# Fitting a minibinder to a polar helical surface

How does a small protein grip a surface that water already suits? This site, on a phage protein from Streptococcus, is mostly helical and rich in serines and charged side chains, with only a few nonpolar ones. A binder must compensate each polar group it buries for the water it displaces.

The target sequence: MNKERAINLLDQLSSIIAGKEEEIGKEKTGKLQSALLVAKEDVASKEGVALESSLSRFVQIISKASLPGANLRFTDQERPVWEEFKALTEKAREDGQRGLHLTI

The starting design, a 63-residue minibinder that presents two helices: SETKRRLEFASDRLDVAWGQFDQAAKDGDDAKVQYVRGQIGRNSRVFDRLVKQAAEEEAAANA

Co-folded model of the target and the binder:
Amino acid sequence: MNKERAINLLDQLSSIIAGKEEEIGKEKTGKLQSALLVAKEDVASKEGVALESSLSRFVQIISKASLPGANLRFTDQERPVWEEFKALTEKAREDGQRGLHLTI
Amino acid sequence: SETKRRLEFASDRLDVAWGQFDQAAKDGDDAKVQYVRGQIGRNSRVFDRLVKQAAEEEAAANA
Repeated sequence: MNKERAINLLDQLSSIIAGKEEEIGKEKTGKLQSALLVAKEDVASKEGVALESSLSRFVQIISKASLPGANLRFTDQERPVWEEFKALTEKAREDGQRGLHLTI
Repeated sequence: SETKRRLEFASDRLDVAWGQFDQAAKDGDDAKVQYVRGQIGRNSRVFDRLVKQAAEEEAAANA
């Protein structure tokens, strides 16, 4: 995984989410910022399956916050940042799961 | 709606499974790590599909 790109995208997501505090509230904003810090630390310090698992968990946290009925929304300008980060983590997850298990 | 209920269920199962993954990795239980990772993979794909479906249903209801 390109760690410099991943950290750059996480910094952009942190700025995006800081701008959402009025929409999602202080408590949820703080939880998402904490999840972003963990993801950044893991990109810097973890490798292989441990990193892929951590980032998959992070993607789930953000996805839950943006569900219909939840308040987090990405604008057209913000959405490409989120989509690119998801693509990085999904590709890394698929590559890392070869031979560990195959389930259909 | 049913889609929202299924999303909440899949989300809760993923949260539990990630906790089990962490514990199994700490314990060095490779068999359990493999099992739970399989559960996470399957549930993550279901969750992602349901997220898309819920967004489509919301868009249709607002059209």

All structures and binding effects here come from computation, and none is measured. Each design makes one edit to the current lead, the best binder so far.

## 1. Leu7→Val

The Leu7→Val variant shows essentially unchanged predicted binding. Leucine and valine both rest against the target's Leu67 from this spot in the binder's first helix, so the shorter side chain apparently suffices. The starting design remains the current lead.

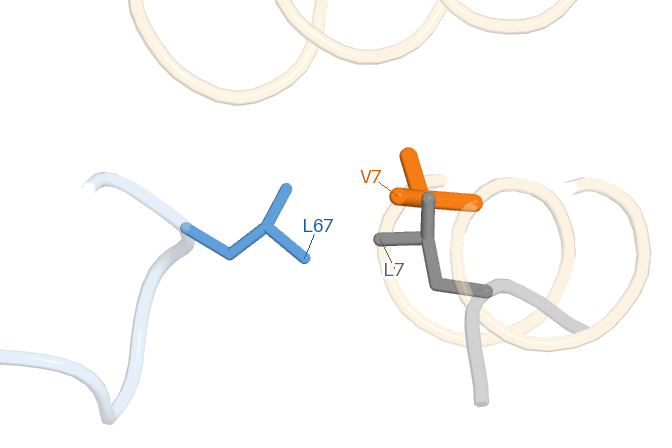
Leu7→Val beside the target's Leu67, with the old side chain gray, the new one orange and the target blue. In every panel, a dashed line is a polar contact in that particular model; only those that persist from model to model count as bonds in the text.

## 2. Phe47→Gln

Carrying Phe47→Gln, the binder is predicted to bind less well than the current lead. Phe47, in the second helix, lies against the target's Ser63, whereas the glutamine variant cannot be placed reliably. A flexible amide is probably a poor substitute for a broad ring. Phe47 stays.

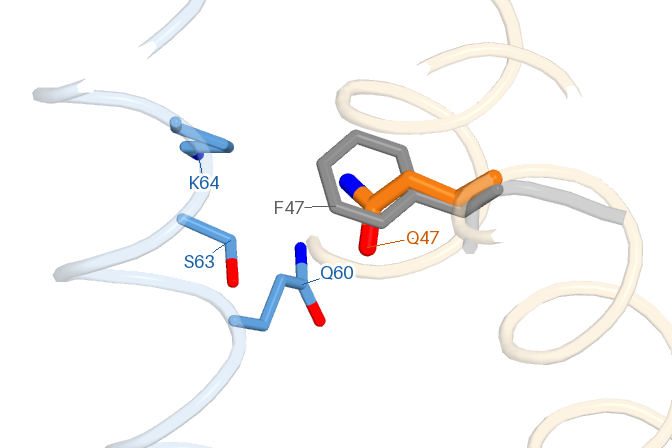
Phe47→Gln, overlaid on the earlier design's pose, with the target's Gln60, Ser63 and Lys64.

## 3. Gly19→Gln

The Gly19→Gln variant keeps about the same predicted affinity. Neither residue makes lasting contact with the target from this first-helix position. Glutamine generally suits a helix better than glycine does, but no benefit shows here, and the edit is dropped.

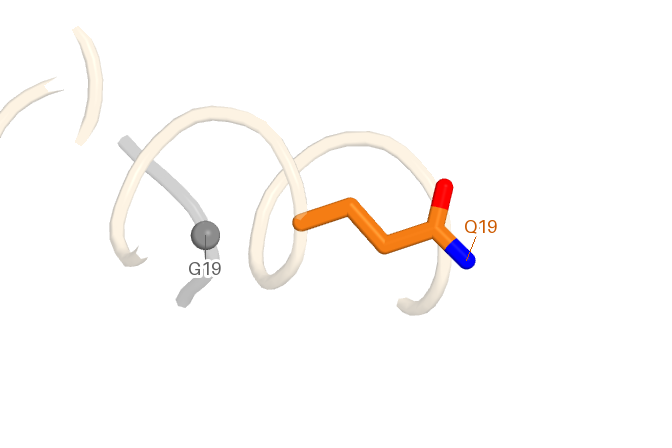
Gly19→Gln, with no target residue near enough to draw.

## 4. Arg37→Asn

After Arg37→Asn, the predicted affinity is higher. In the second helix, Arg37 forms a salt bridge with the target's Glu52 and touches its Val49 and Leu100. Asparagine keeps the Val49 contact and hydrogen-bonds to the target's Glu52 and Arg93, with a backbone hydrogen bond to Arg93 as well. A neutral amide, both donor and acceptor, may suit these oppositely charged neighbors better.

The binder also shifts. Its Ser11 gains a hydrogen bond to the target's Gln60, and its Phe21 meets Val49. Its Asp15 loses a salt bridge to the target's Lys64, while its Trp18 leaves the target's Ser53 and trades a hydrogen bond with Gln60 for packing. This design becomes the current lead.

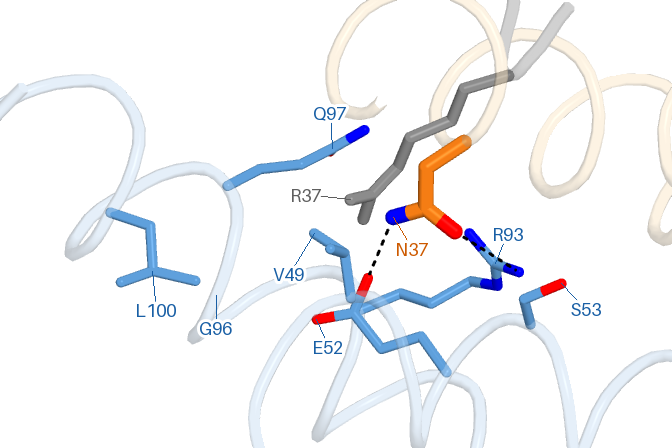
Arg37→Asn among target residues including Val49, Glu52, Arg93 and Leu100.

## 5. Glu8→Tyr

The computed result for Glu8→Tyr is much weaker binding. Glu8, in the first helix, has no steady partner on the target, and the variant yields no trustworthy bound structure, so contacts cannot explain the loss. Glu8 is retained.

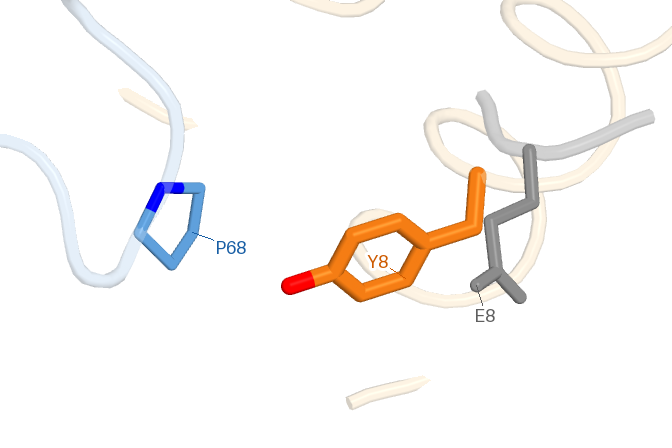
Glu8→Tyr near the target's Pro68.

## 6. Asp48→Leu

The Asp48→Leu variant shows greatly improved predicted binding. This second-helix position gives up a salt bridge with the target's Lys86 and settles against its Val59. Covering a nonpolar patch is plausibly worth more than an ion pair competing with water, and leucine also favors helices.

Elsewhere, the binder's Phe47 regains contact with the target's Ser63. The binder's Trp18 now leans on the target's Ser56 and returns from packing against Gln60 to hydrogen-bonding with it. The edit joins Asn37 in the current lead.

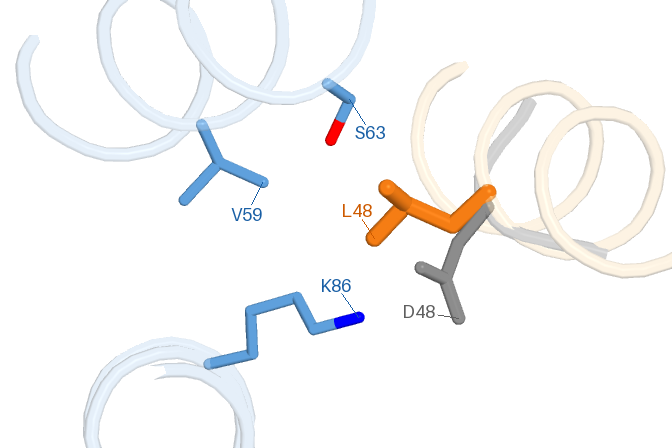
Asp48→Leu with the target's Val59, Ser63 and Lys86.

## 7. Glu8→Tyr

Carrying Glu8→Tyr, now alongside Leu48, the binder is severely impaired in modelled binding. Neither glutamate nor tyrosine consistently touches the target. The cause may lie within the binder, but the contacts leave it open. The edit is again set aside.

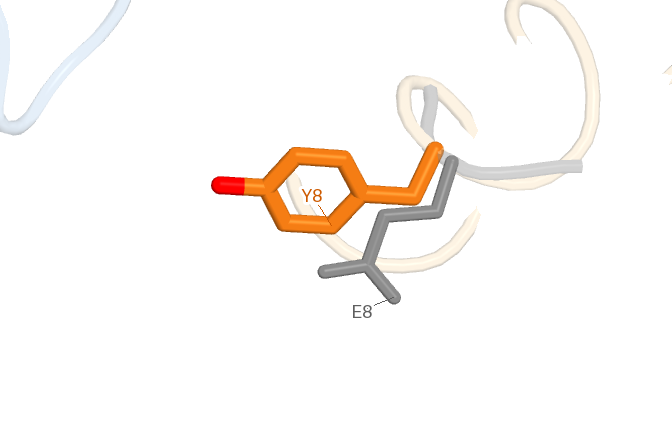
Glu8→Tyr, with no target residue within drawing distance.

## 8. Trp18→Phe

The Trp18→Phe variant gains predicted affinity. Both rings reach from the first helix to the target's Ser56 and Arg57. Phenylalanine gives up tryptophan's hydrogen bond to the target's Gln60, but backbone hydrogen bonds appear between it and Arg57, and between the binder's Ser11 and Gln60. The smaller ring may let the helices sit more snugly. Phe18 enters the current lead.

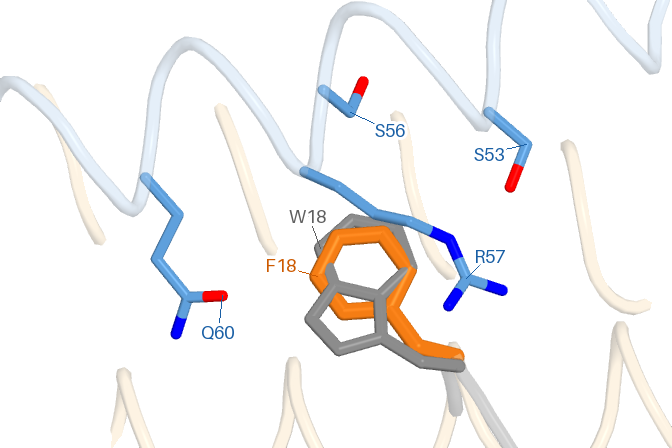
Trp18→Phe with the target's Ser53, Ser56, Arg57 and Gln60.

## 9. Glu58→Gln

After Glu58→Gln, the expected affinity is about the same. Late in the second helix, a salt bridge to the target's Arg73 gives way to contact with its Pro68. These two loop interactions may be of similar value, and the current lead stands.

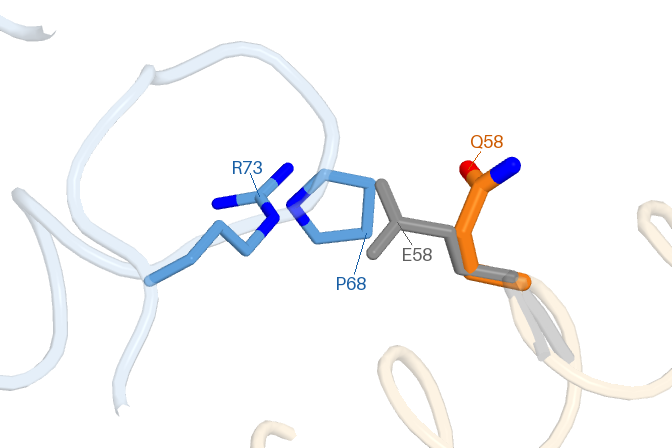
Glu58→Gln with the target's Pro68 and Arg73.

## 10. Glu58→His

For Glu58→His, computed binding is practically unaltered. Histidine likewise touches the target's Pro68 instead of pairing with its Arg73, which again suggests that this salt bridge is dispensable. The current lead keeps Glu58.

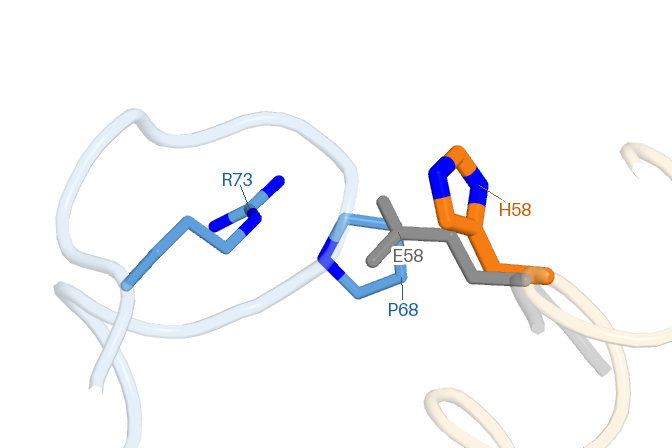
Glu58→His with the target's Pro68 and Arg73.

## 11. Asn37→Arg

The Asn37→Arg variant shows reduced predicted binding. Arginine restores the salt bridge to the target's Glu52, keeps contact with its Val49, and both touches its Gly96 and hydrogen-bonds to that backbone. However, the hydrogen bonds to the target's Arg93 vanish, and the binder's Arg45 ends up near that like charge. Serving Arg93 seems to matter more than pairing charges with Glu52, so Asn37 stays.

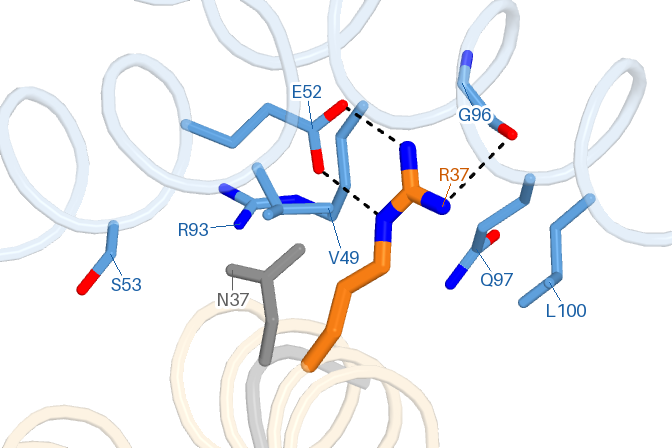
Asn37→Arg among target residues including Val49, Glu52, Arg93 and Gly96.

## 12. Leu7→Tyr

Carrying Leu7→Tyr, the binder roughly matches the current lead in predicted binding. Tyrosine covers the target's Pro68 as well as its Leu67, and the binder's Leu48 picks up contact with the target's Lys86. The extra coverage appears to add little, and the edit is not kept.

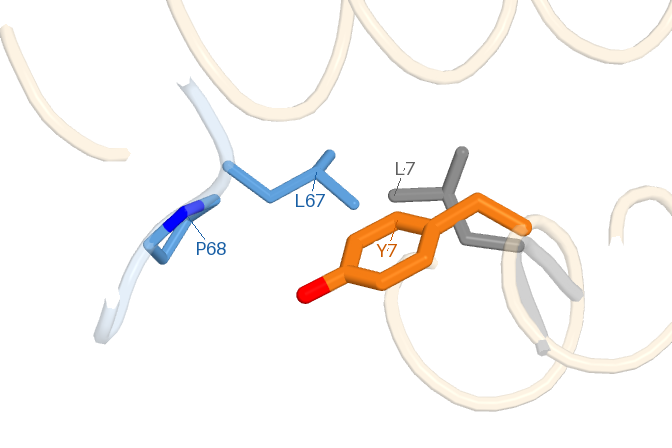
Leu7→Tyr beside the target's Leu67 and Pro68.

## 13. Phe47→Pro

The Phe47→Pro variant loses a great deal of predicted affinity. In the current lead, Phe47 spans the target's Gln60, Ser63 and Lys64; with proline, no dependable binding arrangement emerges. Proline removes the aromatic surface and, lacking a backbone NH, probably disrupts the second helix too. The edit is discarded.

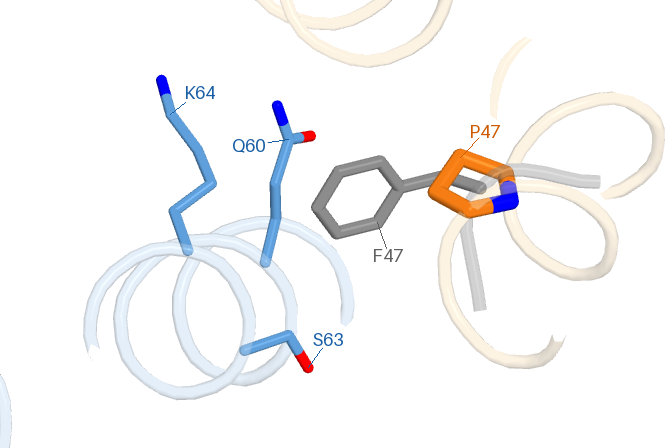
Phe47→Pro with the target's Gln60, Ser63 and Lys64.

## 14. Phe47→Trp

After Phe47→Trp, the modelled affinity is much the same. Tryptophan keeps phenylalanine's contacts, reaches the target's Leu67 and hydrogen-bonds to its Ser63. The binder's Leu48 meets the target's Lys86, while the binder's Ser11 loses its backbone hydrogen bond to Gln60. Set beside glutamine and proline, this suggests that an aromatic face is what counts. Phe47 remains.

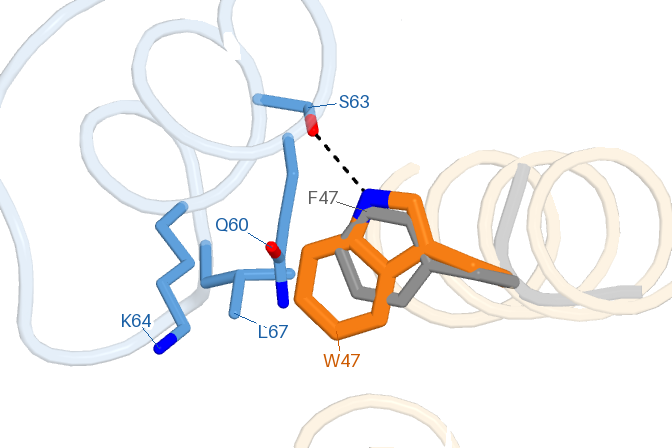
Phe47→Trp with the target's Gln60, Ser63, Lys64 and Leu67.

## 15. Leu14→Tyr

Computed binding for Leu14→Tyr is far weaker. Leu14 sits in the first helix against the target's Gln60. Tyrosine keeps that contact, touches the target's Ser56 and hydrogen-bonds to its backbone, and the binder's Gln34 reaches the target's Leu100. Yet the backbone hydrogen bond between the binder's Ser11 and Gln60 is lost. Design 14 tolerates that same loss, so crowding by the larger ring is a likelier, though unproven, cause. Leu14 stays.

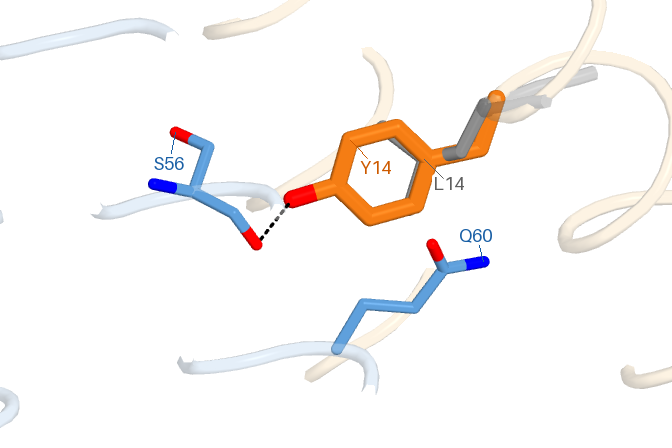
Leu14→Tyr with the target's Ser56 and Gln60.

## 16. Leu7→Thr

The Leu7→Thr variant shows about the same predicted binding. Threonine touches the target's Leu67 just as leucine, valine and tyrosine do, so this position seems tolerant of both size and some polarity. The current lead is unchanged.

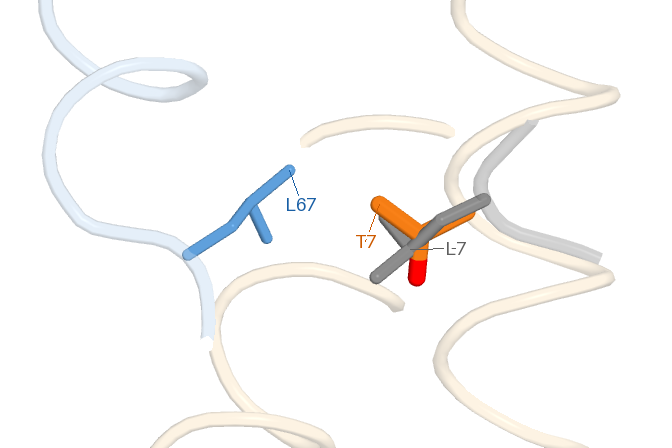
Leu7→Thr beside the target's Leu67.

## What this target wants

The best binder overall is design 8, which carries Arg37→Asn + Asp48→Leu + Trp18→Phe. It has a confidently modelled interface and far better predicted binding than the start.

Its sequence: SETKRRLEFASDRLDVAFGQFDQAAKDGDDAKVQYVNGQIGRNSRVFLRLVKQAAEEEAAANA

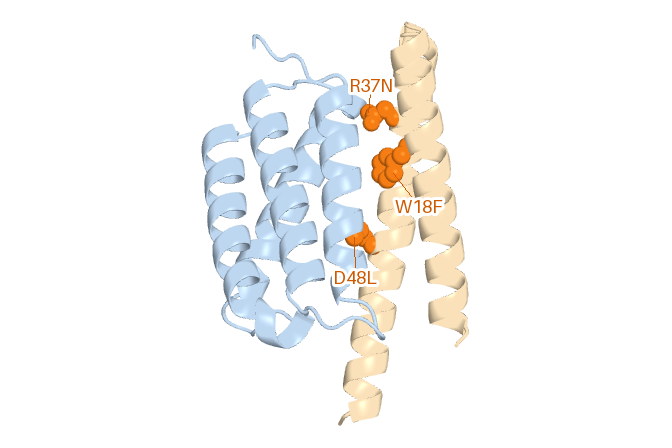
The final complex, with the target pale blue, the binder pale orange and the edited side chains Phe18, Asn37 and Leu48 as orange spheres.

The predictions favor nonpolar side chains of the proper size along this largely polar surface. On the binder's second helix, that means leucine at 48 over the target's Val59, and an aromatic ring at 47 across its Gln60, Ser63 and Lys64. On the first helix, it means leucine at 14 against the target's Gln60, and phenylalanine at 18 against its Ser56 and Arg57.

Polar partners surround this core. A neutral amide is favored at binder position 37, between the target's Glu52 and Arg93. The binder's Ser11 and Asp15 hydrogen-bond to the target's Gln60, and its Asp22 and Arg45 pair with the target's Arg57 and Glu90 respectively, though no edit tests these positions.

Binder positions 7, 19 and 58 tolerate the substitutions tried. The predictions argue against tyrosine at 8 or 14, glutamine or proline at 47, and arginine at 37, and they give no automatic reward for an extra contact or salt bridge.